The target is quinol monooxygenase YgiN from Cellvibrionaceae.

Target sequence: MSEVNLLVRVSAKEEHIEELKAEMRKAQALTHQEAGCIRYQFYQDRKVPHMFYVQECYKDKTAFLAHANSDHMAAYLATTEGMIQSVDMHKVDPV

Starting nanobody, numbered sequentially along the chain: QWQLVESGGGLVQAGGSLRLSCTASGFDSESTYVGWYRQTAGNEREWVAFISYLGRARYADSVKGRFTISRDNAKNTVYLQMNSLKPEDTAVYYCAASDGYRYRKKHWGQGTPVTVSS

The two are predicted to dock like this:
């Protein structure tokens, strides 16, 4: 199996939480339309409202690169550039 | 290890042009975004533009229509063509790269100063 799995943590700037959530919903909807996207889901931490988690799975490396180079991801990154405090991304494998 | 080297900065009169270059080495660039940032003394770095591996470019509103970012993947080089320069564009310009969507820690160059005189 050559699936690509990512776990991502996104810390929002506090004044931009609701704006970032709106952009995340748009990016999620468009990412679900990608033929190679198995899962793409944003979560908000129950105790820390500015903390978000993203679970991503693509059928292979080609599908991941198509996502990374997509118009909708470029739009998301540009729109949210000033809304995010930090991002940590981890490539992971199921156990 | 990722290394980034900027060049092309200098002194130019308002209305003039400069082309900045950022040469990168030591990374797999297929999922990498490369961007330009600028900084004036006492302020945070301001995003200017970025470009994906396949050439998807985005710009800050303050530079749209004046600046163009491009890349030559064979040379591992990203360019920022800066036209119609204004004194407000005076800053140290940094290139930065991050792996995929810019979700990981950015890797920064040393910066190239640009001065636009009126």
């Amino acid at each position: 199996m050559s699936e690509v799995n990512l776990l991502v943590r996104v810390s929002a700037k506090e004044e931009h939480i609701e704006e970032l959530k709106a952009e995340m919903r748009k990016a999620q909807a468009l990412t679900h339309q990608e033929a190679g996207c198995i899962r793409y889901q944003f979560y908000q931490d129950r105790k820390v409202p500015h903390m978000f988690y993203v679970q991503e799975c693509y059928k292979d490396k080609t599908a991941f690169l198509a996502h990374a180079n997509s118009d909708h991801m470029a739009a998301y990154l540009a729109t949210t550039e000033g809304m995010i405090q930090s991002v940590d991304m981890h490539k992971v494998d199921p156990v | 290890q990722w290394q980034l080297v900027e060049s092309g900065g200098g002194l130019v009169q308002a209305g003039g042009s400069l082309r900045l270059s950022c040469t990168a080495s030591g990374f797999d660039s297929e999922s990498t975004y490369v961007g330009w940032y600028r900084q004036t003394a006492g302020n945070e770095r301001e995003w200017v533009a970025f470009i994906s591996y396949l050439g998807r470019a985005r710009y800050a509103d303050s530079v749209k229509g004046r600046f163009t970012i491009s890349r030559d993947n064979a040379k591992n080089t990203v360019y920022l063509q800066m036209n119609s320069l204004k004194p407000e564009d005076t800053a140290v310009y940094y290139c930065a790269a991050s792996d995929g969507y810019r979700y990981r820690k950015k890797h920064w160059g040393q910066g190239t100063p640009v001065t636009v005189s009126s």

No experiment stands behind these structures or binding outcomes; all are computed predictions.

The first variant changed the binder's S to M at position 31 and R to N at position 102. S31 had rested against target F64, while R102 grazed target L77 and V87. With both substitutions included, the binder was predicted to underperform the start. It had no reliable pose, and neither substitution could be blamed alone.

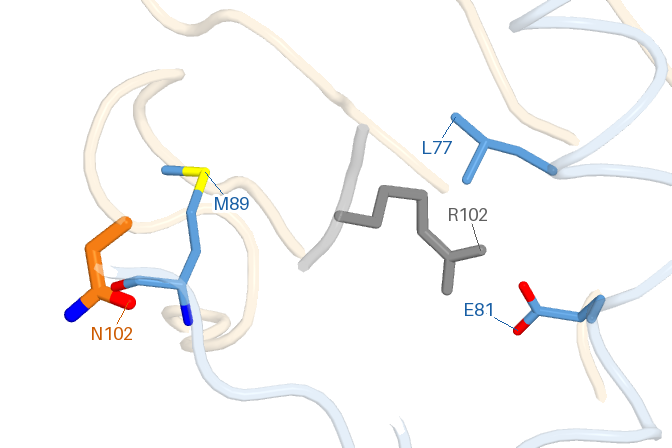
R to N at position 102, laid onto the earlier pose near target L77, E81 and M89, with the old side chain gray, the new one orange and target residues blue. The close-ups each come from a single predicted structure, whose polar contacts are dashed; the text counts only contacts that most of the models share.

Next came F to W at position 50 and R to F at position 104. F50 had packed against target L77 and A78, and R104 against target M89. This variant lost predicted affinity. Its placement on the target was uncertain, so no contacts explained the loss.

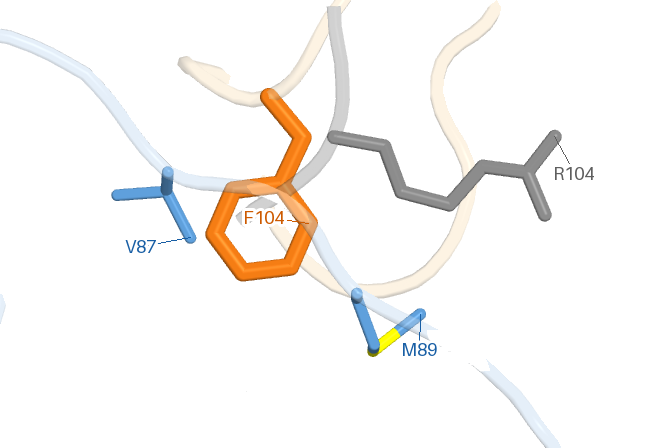
R to F at position 104, beside target V87 and M89.

E to V at position 30 replaced a residue that lay against target L65 and hydrogen-bonded through its backbone to target N69. The variant was modelled as a worse binder than the start, without a dependable pose. Valine, short and branched near the backbone, may have fitted this spot poorly.

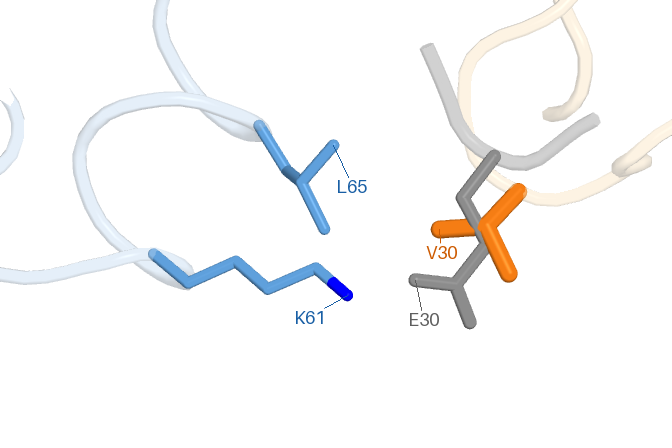
E to V at position 30, beside target K61 and L65.

R to N at position 56 replaced a CDR2 arginine that formed a salt bridge with target D71. So edited, the binder was expected to bind more strongly, and it became the best design so far. N56 touched target D71 and A74, suggesting that a compact polar residue fitted here without needing a charge.

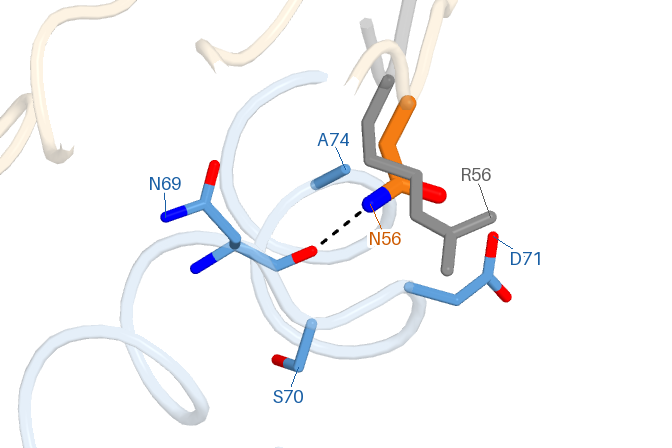
R to N at position 56, beside target N69, D71 and A74.

R to F at position 58 followed. R58 had formed a salt bridge with target D71, hydrogen-bonded to its backbone, and lain along target A74, A75 and A78. Afterward, the binder was predicted to hold on far more loosely than the best design so far. No trustworthy pose emerged; a rigid ring probably followed this alanine-rich helix less well than a flexible chain.

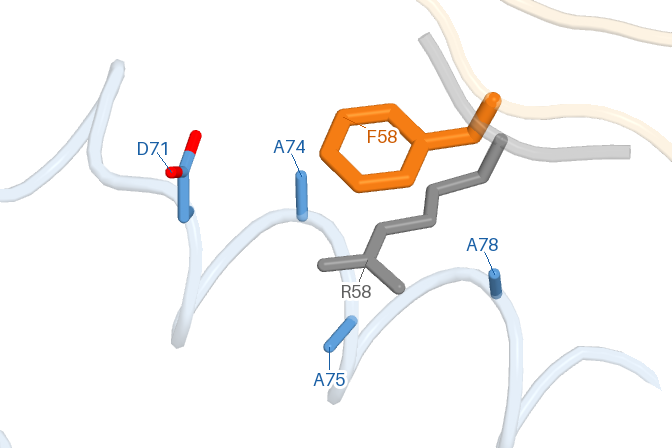
R to F at position 58, beside target D71, A74, A75 and A78.

R to Y at position 58 exchanged the same arginine for a ring bearing a hydroxyl. The substitution was computed to be very unfavorable for binding and left the pose unresolved. A hydrogen-bonding group apparently did not compensate for the ring's shape.

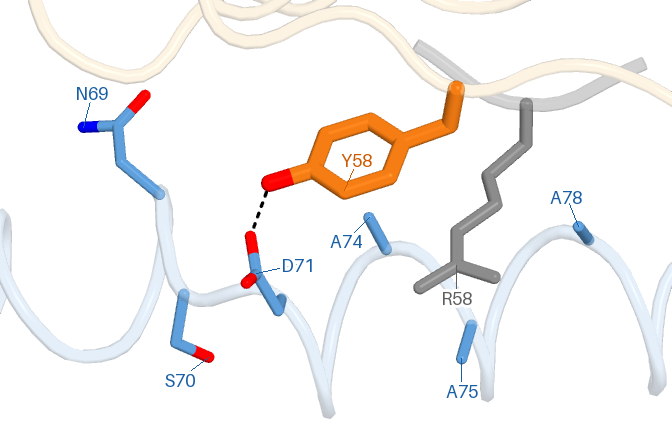
R to Y at position 58, beside target N69, D71, A74 and A78.

Another variant combined S to I at position 31, Y to N at position 53 and G to W at position 100. S31 had brushed target F64, L65 and A68, the Y53 backbone had hydrogen-bonded to target N69, and G100 had no stable partner. With these included, the binder was predicted to fall far below the best design so far. It could not be placed reliably, and the individual effects remained unknown.

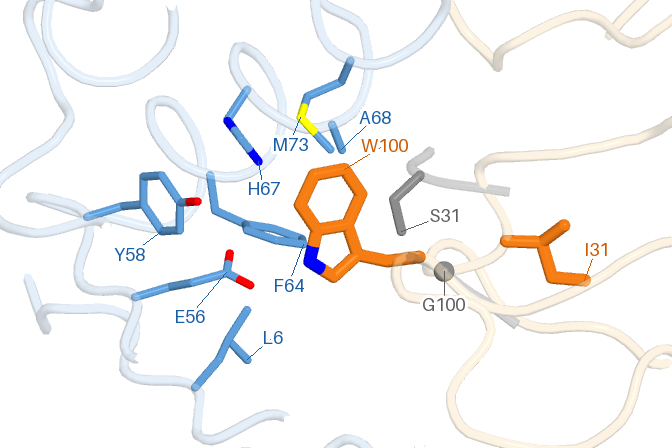
G to W at position 100 and S to I at position 31, laid onto the earlier pose near target F64, H67, A68 and M73.

D to I at position 28 and V to M at position 34 altered CDR1 residues without lasting target contacts. The variant gained predicted affinity, and both substitutions were kept. Neither new residue engaged the target, but binder Y103 gained hydrogen bonds to target E81 and the L77 backbone. The effect may have been indirect, through loop positioning.

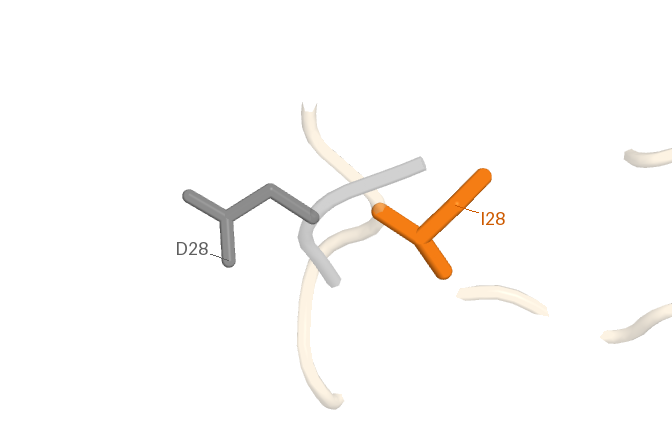
D to I at position 28, with no target residue near enough to draw.

L to A at position 54 shortened a residue that touched target N69 and hydrogen-bonded to it through the backbone. The variant was modelled as a better binder than the best design so far and replaced it. A54 kept both interactions, so leucine's bulk seemed unnecessary. The binder's Y103 hydrogen bonds disappeared, however, and the contacts did not explain the gain.

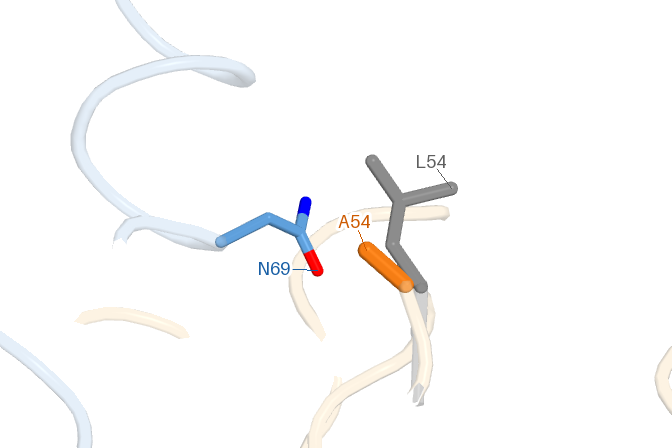
L to A at position 54, beside target N69.

CDR3 then received G to L at position 100, R to Y at position 102 and Y to S at position 103. G100 had lacked a steady contact, R102 had leaned on target V87, and Y103 had skimmed target V87 and D88. Thus edited, the binder was expected to bind more strongly, and all three were carried forward.

The pose shifted. L100 settled against target F64, A68, M73 and L77, and binder Y101 moved from target H67 and M73 to K61 and K91, while Y102 and S103 made only glancing contacts. Covering that hydrophobic patch with leucine plausibly helped, although this variant did not isolate it.

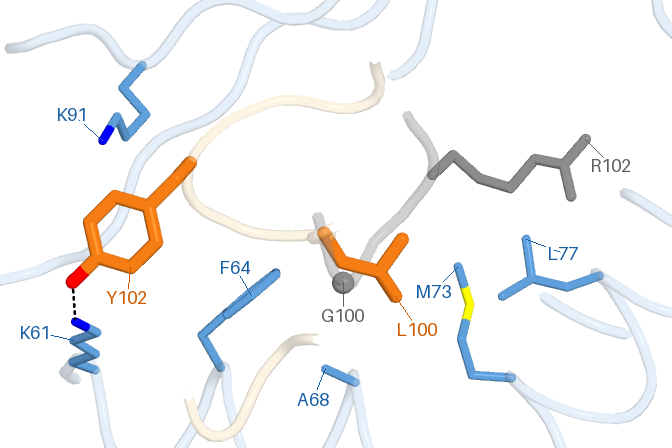
R to Y at position 102 and G to L at position 100, with the old binder laid onto the new pose near target K61, F64, M73, L77 and K91.

E to I at position 30 was paired with Y to V at position 101. E30 had contacted target L65 and N69, and Y101 had spanned target V4, K61, F64 and K91. After these substitutions, the modelled hold was far looser than that of the best design so far. I30 preserved the old contacts, but the pose moved, V101 sat on target A68 and L77, and L100 lost target A68. Valine probably lacked tyrosine's reach, though I30 may also have contributed.

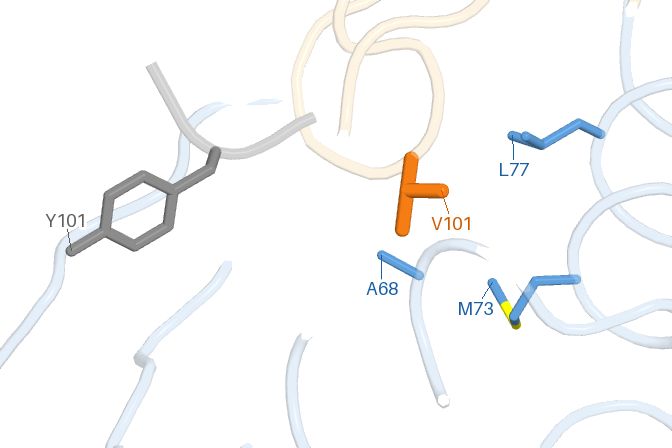
Y to V at position 101, with the old binder laid onto the new pose near target A68, M73 and L77.

F to L at position 50 came with S to W at position 98. F50 had covered target A74, L77 and A78, while S98 had no consistent contact. The pair was predicted to favor binding and was retained. L50 still met target L77 and A78, and W98 lightly touched target L77 and E81. Either could have improved the fit around that helix.

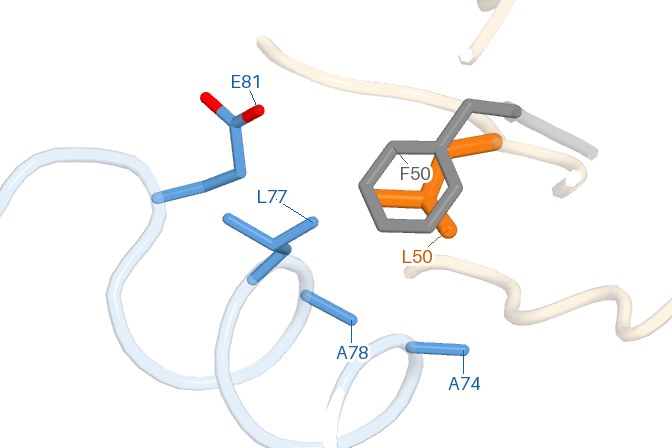
F to L at position 50, beside target A74, L77, A78 and E81.

L to P at position 100 replaced the leucine on target F64, A68, M73 and L77. With proline included, the binder was predicted to underperform the best design so far. P100 reached only target L77, and binder Y101 lost target V4 and K61. Proline likely covered too little of the patch and may have altered the loop.

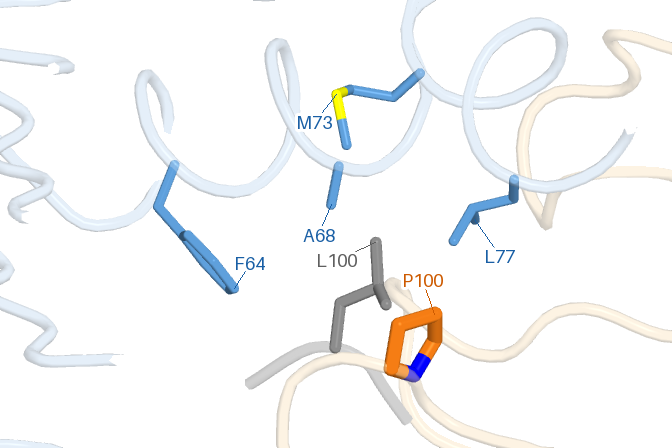
L to P at position 100, beside target F64, A68, M73 and L77.

L to F at position 50 was combined with L to V at position 100. L50 had rested on target L77 and A78, and L100 on the hydrophobic patch. The variant lost computed affinity. F50 regained target A74, but V100 touched only target F64 and A68. This fitted a need for leucine's length, although the reversal at position 50 could also have mattered.

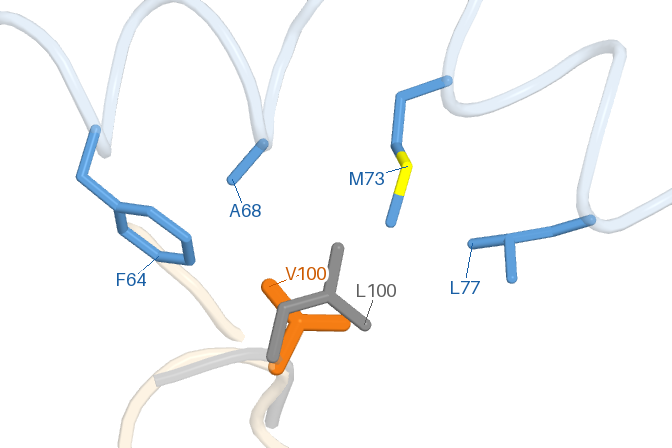
L to V at position 100, beside target F64, A68, M73 and L77.

R to M at position 58 accompanied Y to E at position 102. R58 had paired with target D71 and lain along the helix alanines, while Y102 hydrogen-bonded to target K61. The variant was predicted to be about as good a binder as the best design so far, which stayed in place. M58 kept the alanine contacts, and E102 formed a salt bridge with target K91. Shape may have mattered more than charge at position 58, unless the substitutions offset each other.

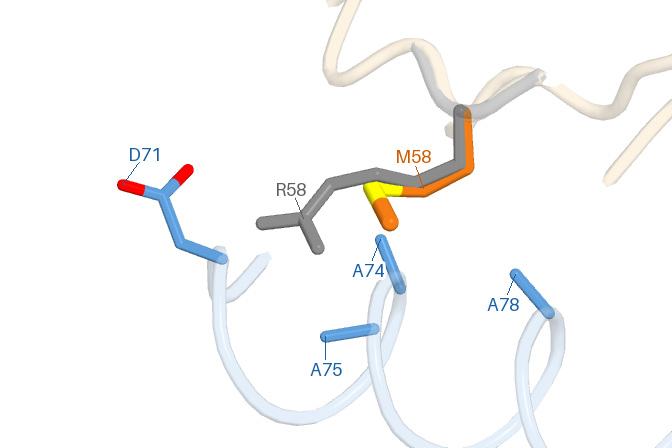
R to M at position 58, beside target D71, A74, A75 and A78.

Y to L at position 102 replaced the same partner of target K61, this time alone. The edited binder was expected to bind about as strongly and was not adopted. L102 only grazed target M89 and K91, suggesting that the hydrogen bond was dispensable.

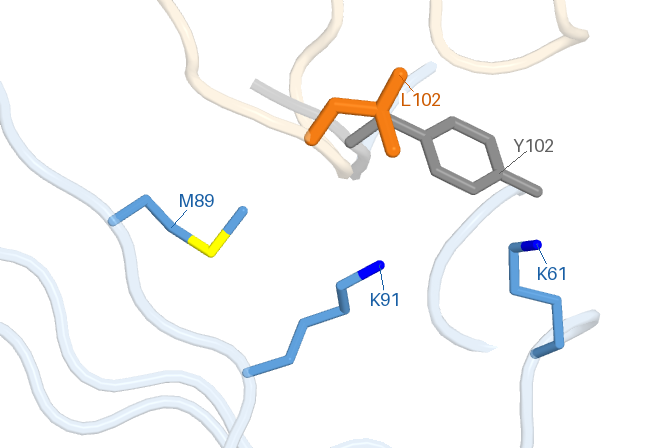
Y to L at position 102, beside target K61, M89 and K91.

S to L at position 31 enlarged a residue in faint contact with target F64, L65 and A68. Afterward, the binder was predicted to hold on more loosely than the best design so far. L31 packed against target F64 and L65, so the contacts offered no clear explanation. Since the variants carrying methionine or isoleucine here also fell behind, space may have been limited.

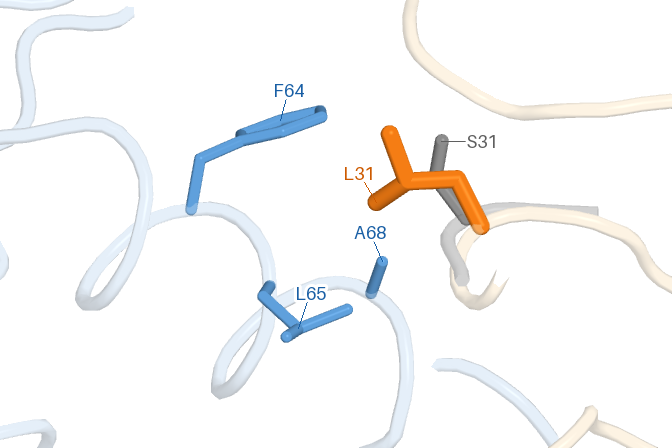
S to L at position 31, beside target F64, L65 and A68.

The best design overall, predicted to bind far better than the start, carried I28, M34, L50, A54, N56, W98, L100, Y102 and S103.

Final sequence: QWQLVESGGGLVQAGGSLRLSCTASGFISESTYMGWYRQTAGNEREWVALISYAGNARYADSVKGRFTISRDNAKNTVYLQMNSLKPEDTAVYYCAAWDLYYSRKKHWGQGTPVTVSS

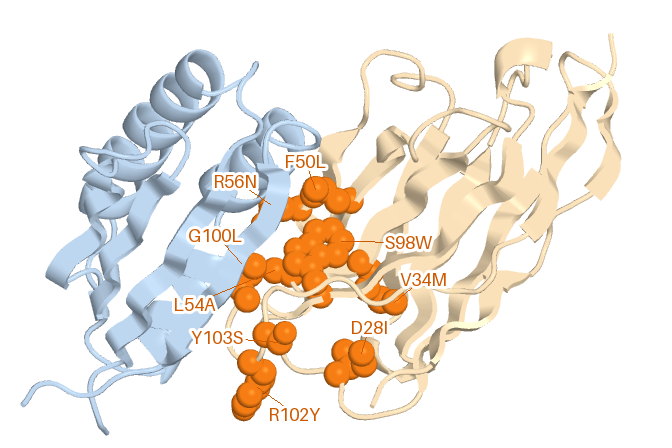
The final complex, with the target pale blue, the binder pale orange and side chains that differ from the start as orange spheres.

Against this target, the predictions favored leucine at binder position 100 over target F64, A68, M73 and L77, with tyrosine at 101 reaching target V4, K61 and K91. They favored a long, flexible side chain at binder position 58 along target A74, A75 and A78, and compact residues at binder positions 54 and 56. Backbone hydrogen bonds from binder positions 30, 53 and 54 held target N69. Binder Y33, Y37 and W47 added packing, and binder E44, R104 and K106 formed salt bridges with target K13, E56 and E81, although none was tested alone. Binder position 102 tolerated varied chemistry.

The predictions disfavored aromatic rings at binder position 58, proline at 100, valine at 30 and bulk at 31. On the weaker evidence of combined substitutions, they also disfavored valine at 100 or 101 and tryptophan at 50 or 100.